The target is a lipocalin-like domain-containing protein from Sphingobacteriales.

Target sequence: MKRLRYLIPVLLGVALTSSCLKGNDQPVTPNPEGAFSGEFRLISRKPGQTKIDTAKCNISLSLTQATASYSVGGDTSKIHAASKGLYGINGQGIGFADKSVPATLATTNAPIINGKAHLHGTYLFVYNGSVLQMKTIIGDSLAFEYDLKKIN

Starting minibinder: SEKRRKARQAMRDFLNNAIREAKEAGKDFFAHRLESVLEDAENGFASVPEEDLASLFQYLHTLRLLKPHVSKENLDSFMAKVEAIEAMN

Co-folded model of the target and the binder:
């Protein structure tokens, strides 16, 4: 029962976006699907300071459209968690529901838990068939950036 | 195509207005991150085939995520332009 509350909003979003691909102005670039790798950046500014801190790691992202599932791999030892769960695209961006995010943080975008960022919530994205760039900006002090390329 | 050119110009205008508003509000971190967002969008969509408009319009609709951080006037003006451009032949 507890996991059902995480899935309902994402499942509805995925279902709606799937139906939009049938129009006469159909995209030549499909929704993101497949394996990607590249740089994750955690960008932050401490209160009262002007200095910008940037921490980086190389990660992989697997997107399986048939099951609407995703997983993050690669360097998940320091600043990014091995997030996995369901993803979908809707009119609000690309959304992720990380199975390891506790219920108290289910609606928190891009939470940091035990020092690691989670790919969770809704992100701005650019996808051109080979480059996948995702971003979220939190207030005036924190940003998460994914600069990924499709792997053959 | 004119539809693609207008859509990219609407994107630039919206993000540049949002960057200006953020700087005027003293939100320099946010403004700099939006400059990076604009740069990524410009570079990313420069290599998309001319006939592929769906990914561009999908991105334009995702910019609604900025609603809590941009003026209502800027967002409403932008979305009205997107709807008008999307309806063009």
């Amino acid at each position: 029962m507890k996991r059902l509350r995480y899935l309902i909003p994402v499942l509805l979003g995925v279902a709606l976006t799937s139906s939009c691909l049938k129009g006469n102005d159909q995209p030549v670039t499909p929704n993101p699907e497949g394996a990607f790798s590249g740089e994750f950046r955690l960008i932050s500014r401490k209160p009262g300071q002007t200095k910008i801190d940037t921490a980086k790691c190389n990660i992989s992202l697997s997107l399986t459209q048939a099951t609407a599932s995703y997983s993050v791999g690669g360097d998940t030892s320091k600043i990014h968690a091995a997030s996995k769960g369901l993803y979908g695209i809707n009119g609000q961006g690309i959304g992720f529901a990380d199975k390891s995010v506790p219920a108290t943080l289910a609606t928190t975008n891009a939470p940091i838990i035990n020092g690691k960022a989670h790919l969770h919530g809704t992100y701005l994205f650019v996808y051109n068939g080979s480059v996948l760039q995702m971003k979220t900006i939190i207030g005036d002090s924190l940003a998460f950036e994914y600069d990924l390329k499709k792997i053959n | 195509s004119e539809k693609r050119r207008k859509a990219r110009q609407a994107m630039r205008d919206f993000l540049n207005n949002a960057i200006r508003e953020a700087k005027e509000a003293g939100k320099d971190f946010f403004a700099h991150r939006l400059e990076s967002v604009l740069e990524d969008a410009e570079n990313g969509f420069a290599s998309v085939p001319e006939e592929d408009l769906a990914s561009l319009f999908q991105y334009l609709h995702t910019l609604r995520l900025l609603k809590p951080h941009v003026s209502k006037e800027n967002l409403d003006s932008f979305m009205a332009k997107v709807e008008a451009i999307e309806a063009m032949n």

Every structure and outcome here is a computed prediction, untested by experiment.

## Trial 1: D52E

D52E ranks far lower than the starting design, which remains the incumbent. D52, in a binder loop, rests against target V28 and hydrogen-bonds to T29. Glutamate keeps the charge and adds just one methylene, yet it loses both contacts and only grazes target N128. Even a conservative mutation can change where a loop residue lands.

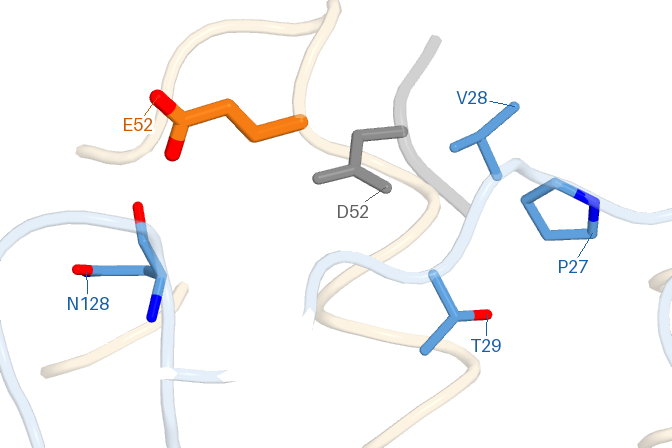
D52E, with the old side chain in gray, the new one in orange and target P27, V28, T29 and N128 in blue. Throughout, dashed lines are the polar contacts of just the one model drawn; some don't hold up in repeat predictions, and the text doesn't count them.

## Trial 2: F29L

F29L ranks far below the incumbent. On binder helix 2, F29 touches target I43, S44, R45, I52 and the stretch from D140 to A143, while its backbone hydrogen-bonds to D140. With leucine, the binder cannot be placed reliably. Leucine is also hydrophobic, so the size and flat shape of the ring probably matter.

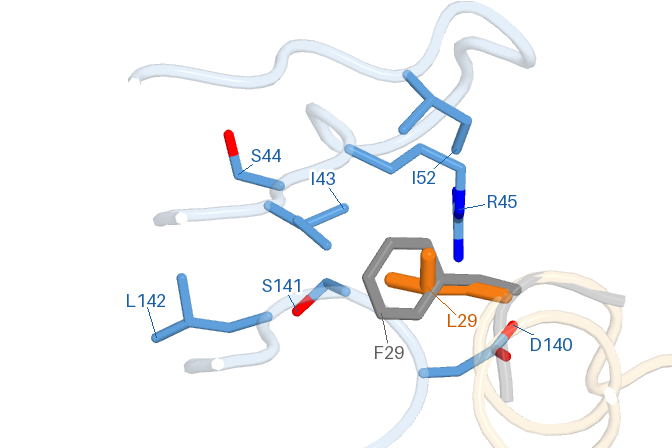
F29L laid onto the earlier design's pose, near target I43, R45, I52 and D140.

## Trial 3: F29V

With F29V, the design again ranks far lower. Its position on the target is uncertain, leaving no new contacts to interpret. Valine is shorter still and presumably cannot span the two target segments that the ring touches.

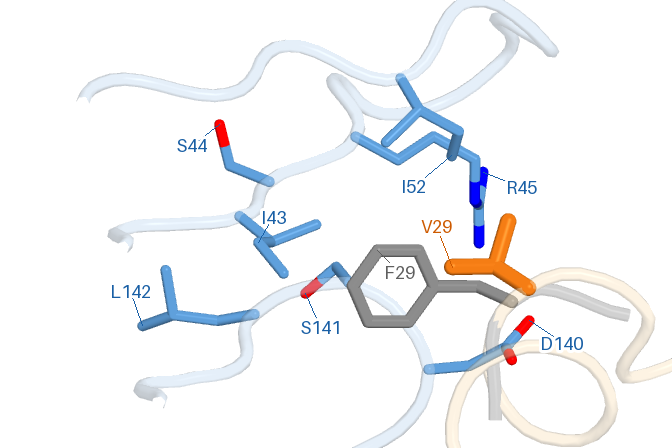
F29V overlaid on the earlier pose, with target I43 to R45 and D140 to L142.

## Trial 4: D28Y+G44T

D28Y+G44T ranks much lower, and the starting design stays. Both positions lie on binder helix 2, where D28 brushes target D140 and the G44 backbone hydrogen-bonds to target N128. The variant has no dependable binding arrangement. Either larger side chain could be responsible, and this trial cannot separate them.

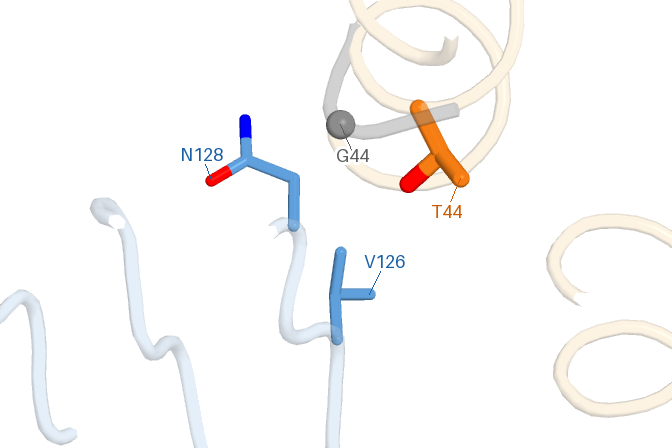
G44T beside target V126 and N128.

## Trial 5: T62R

T62R ranks higher and becomes the incumbent. On binder helix 3, threonine lies against target Q92, G93 and F125. Arginine keeps these neighbours, adds G91 and hydrogen-bonds to the backbone of target N90. Its reach probably helps: the long stem can lie along the surface while the tip donates hydrogen bonds.

Other contacts shift too. Binder Y59 and L63 replace V37 against target L124, while binder Q58 leaves target F125 and binder L65 leaves target Q92.

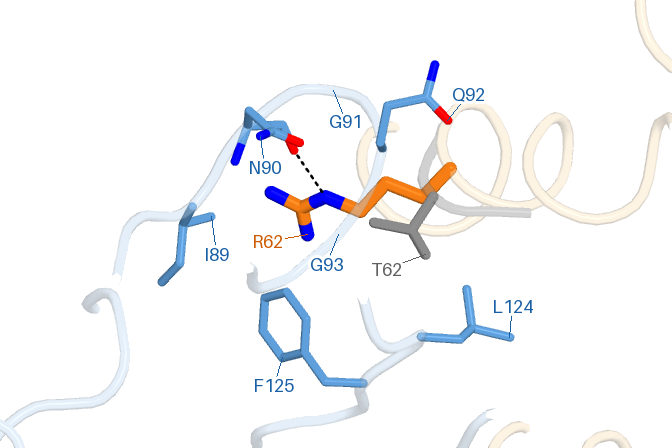
T62R with target N90, G91, Q92, G93 and F125.

## Trial 6: G44Y

G44Y ranks above the incumbent and is carried forward with T62R. Glycine, which has no side chain, by now only skims target V126 and N128. Tyrosine lies against V126, Y127 and N128, suggesting that the gain comes from covering the end of this target strand. Binder S47 also regains a hydrogen bond to target N128, although binder F45, V48 and Y59 give up contacts nearby.

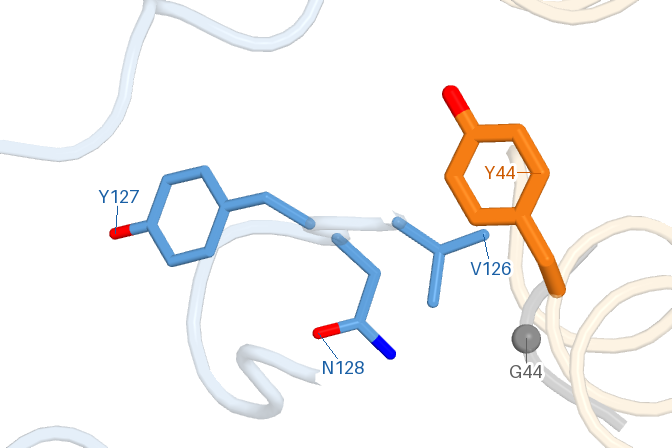
G44Y alongside target V126, Y127 and N128.

## Trial 7: F30L+D40M

The pair F30L+D40M ranks higher, and both mutations join the incumbent. On binder helix 2, L30 retains the contact with target I137 and the backbone hydrogen bond to D140, but no longer packs against D140. Binder D40 touches target Q133 and forms a salt bridge with K135; methionine trades that bridge for packing across L124, V126, Q133 and K135. Meanwhile, binder Y44 loses target Y127 and N128.

A flexible, nonpolar side chain plausibly suits the hydrophobic patch at target L124 and V126. Because the mutations arrive together, however, neither can take the credit alone.

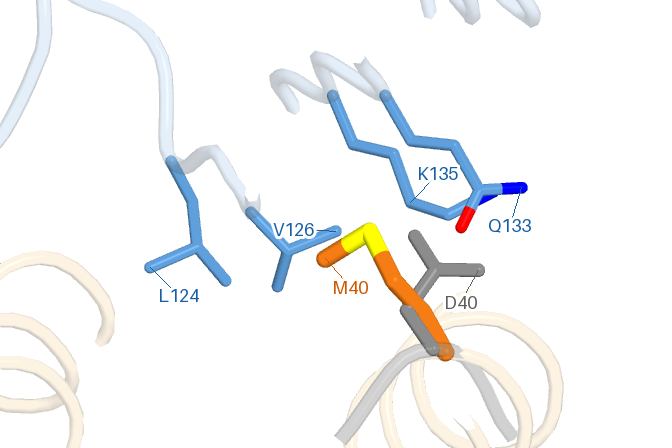
D40M with target L124, V126, Q133 and K135.

## Trial 8: D52F

D52F ranks about level with the incumbent and is not kept. Binder D52 now sits against target P27 and V28 and hydrogen-bonds to the V28 backbone. Phenylalanine loses that bond but covers P27 through T29. Binder S55 gains hydrogen bonds to target T29, while binder A54 leaves target Q26 and P27. These gains and losses may cancel.

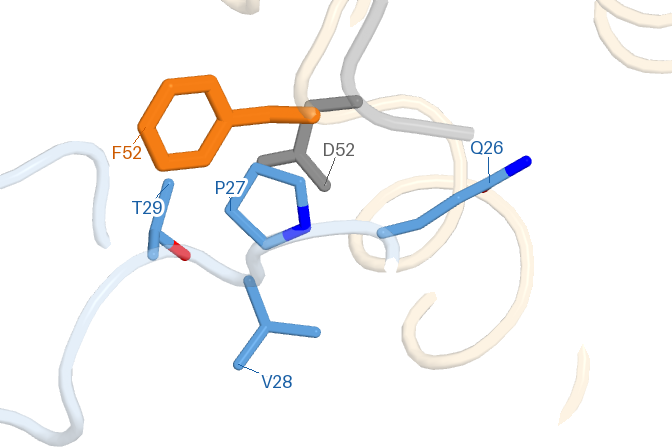
D52F beside target Q26, P27, V28 and T29.

## Trial 9: D52T

D52T leaves the ranking essentially unchanged, so aspartate stays. Threonine touches target P27 and V28 without the hydrogen bond, and binder S55 and Q58 pick up contacts on the same target loop. Position 52 thus seems to need no negative charge in this incumbent. Glutamate was tried in the starting design, which may have depended more on this loop contact.

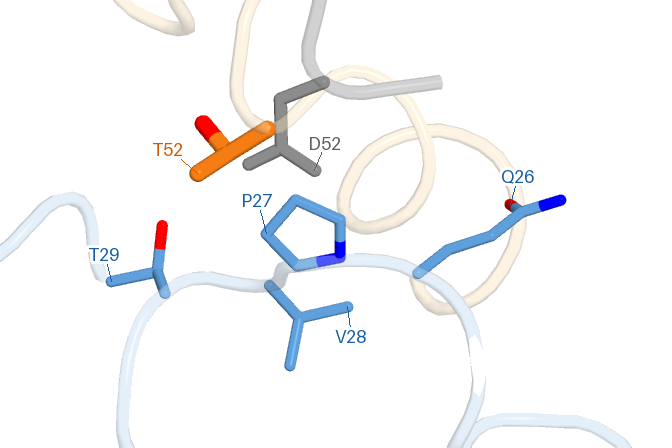
D52T with the target stretch from Q26 to T29.

## Trial 10: M40L

M40L ranks lower, and methionine is retained. Leucine still meets target V126, Q133 and K135 but misses L124, and binder D52 and A54 lose some of their contact with target P27 and V28. Methionine's longer, unbranched chain probably reaches across the patch better. This supports methionine over leucine without settling which mutation helped in trial 7.

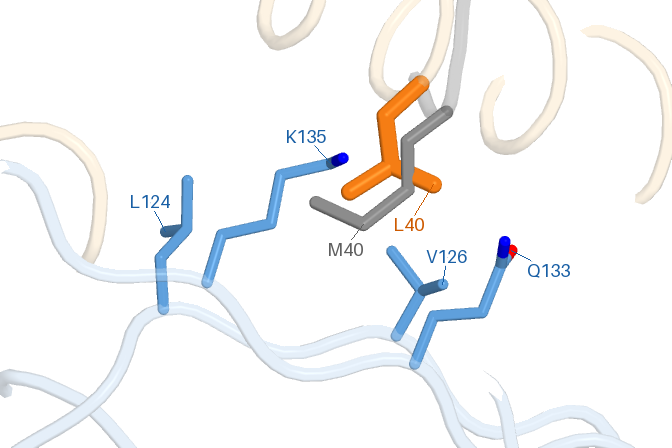
M40L near target L124, V126, Q133 and K135.

## Trial 11: F29I

F29I ranks below the incumbent and is set aside. Isoleucine holds on to target R45, I52, D140 and S141, along with the backbone hydrogen bond, but loses I43, S44, L142 and A143. As with leucine and valine, a smaller branched side chain appears unable to fill the ring's place. The milder drop may reflect the mutations gained since those trials, so it does not show that isoleucine is the better substitute.

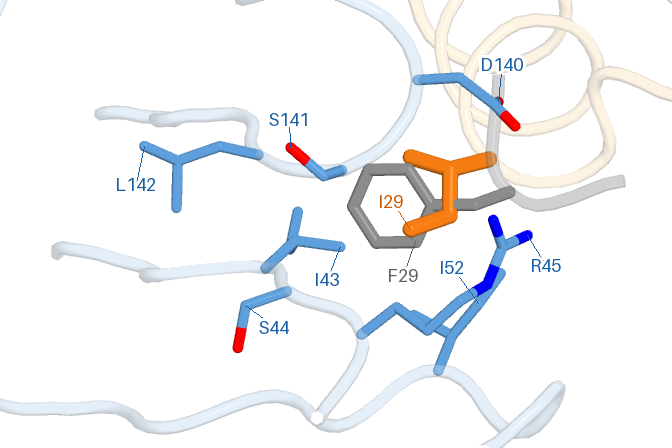
F29I among target I43, S44, R45, I52 and D140 to L142.

## Trial 12: F29I+R64P

F29I+R64P also ranks lower, and neither mutation is kept. Compared with phenylalanine, isoleucine here loses target I43, I52, L142 and A143. On binder helix 3, R64 only brushes target G91 and Q92, and proline makes no lasting contact. Proline can disrupt a helix, but F29I ranks lower by itself, so the effect of R64P is unclear.

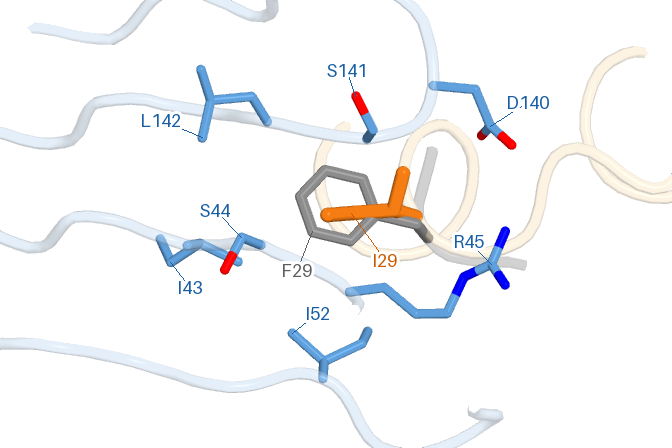
F29I with target I43 to R45, I52, D140 and S141.

## Trial 13: Y44F

Y44F roughly ties with the incumbent, which keeps its tyrosine. Either ring rests on target V126. Since the two differ only by a hydroxyl, the ring is probably the useful part.

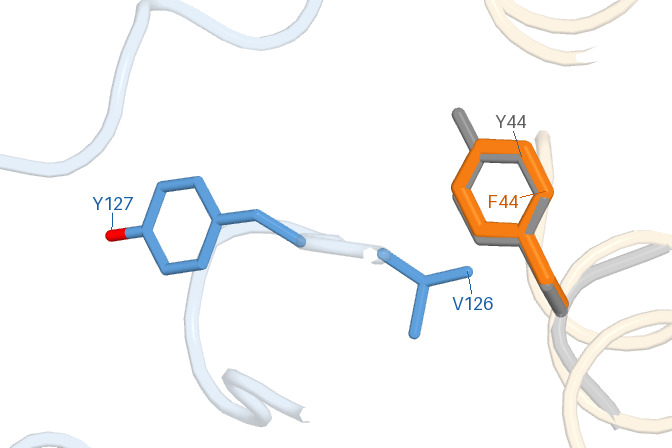
Y44F next to target V126 and Y127.

## Trial 14: L34F

L34F makes little difference to the ranking and is not adopted. On binder helix 2, leucine hardly reaches target I137, whereas phenylalanine settles against it. Binder F29 also loses its backbone hydrogen bond to target D140, which may offset the added hydrophobic contact.

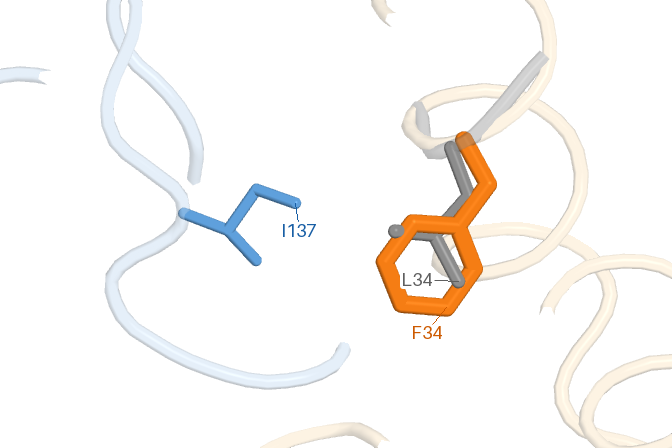
L34F beside target I137.

## Trial 15: S47G

With S47G, the design ranks about the same, and the incumbent stands. S47, on binder helix 2, now has only a glancing contact with target N128, and glycine has no persistent one. The serine side chain seems to contribute little at this stage.

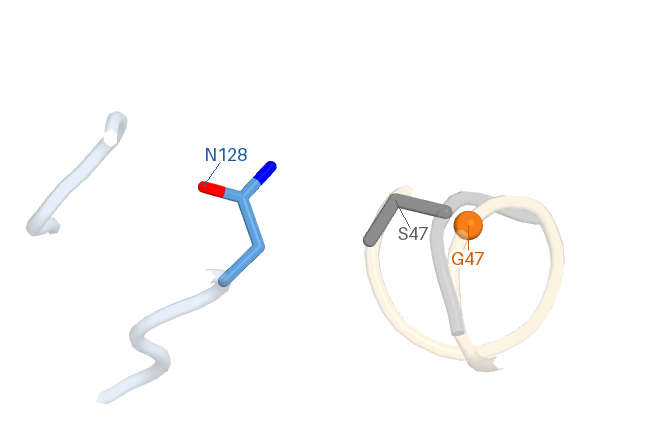
S47G near target N128.

## The final design

The best design carries F30L+D40M+G44Y+T62R. It ranks far higher than the start, and its interface is predicted with confidence.

Final sequence: SEKRRKARQAMRDFLNNAIREAKEAGKDFLAHRLESVLEMAENYFASVPEEDLASLFQYLHRLRLLKPHVSKENLDSFMAKVEAIEAMN

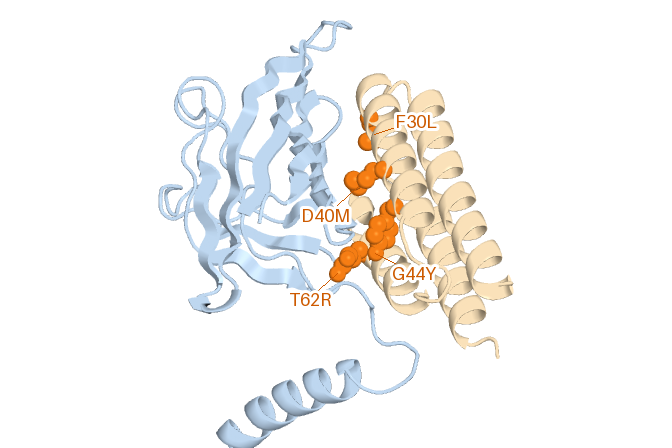
The final complex, with the target in pale blue, the binder in pale orange and the side chains that differ from the start as orange spheres.

## What this target wants

The predictions most clearly favor phenylalanine at binder position 29, spanning target I43 to R45, I52 and D140 to A143. Along the target strand containing L124 to V126, they favor binder side chains with reach: methionine at 40 (introduced together with leucine at 30), an aromatic ring at 44, and arginine at 62, which lies against target Q92 and F125. Binder R33 forms a salt bridge with target E145, and binder S36 hydrogen-bonds to target K135 and E145, though no trial tests either position.

The predictions are more permissive at binder positions 34, 47 and 52, where the later substitutions change little. They argue against smaller aliphatic residues at 29, leucine at 40 and, at least in the starting design, glutamate at 52 or the pair D28Y+G44T.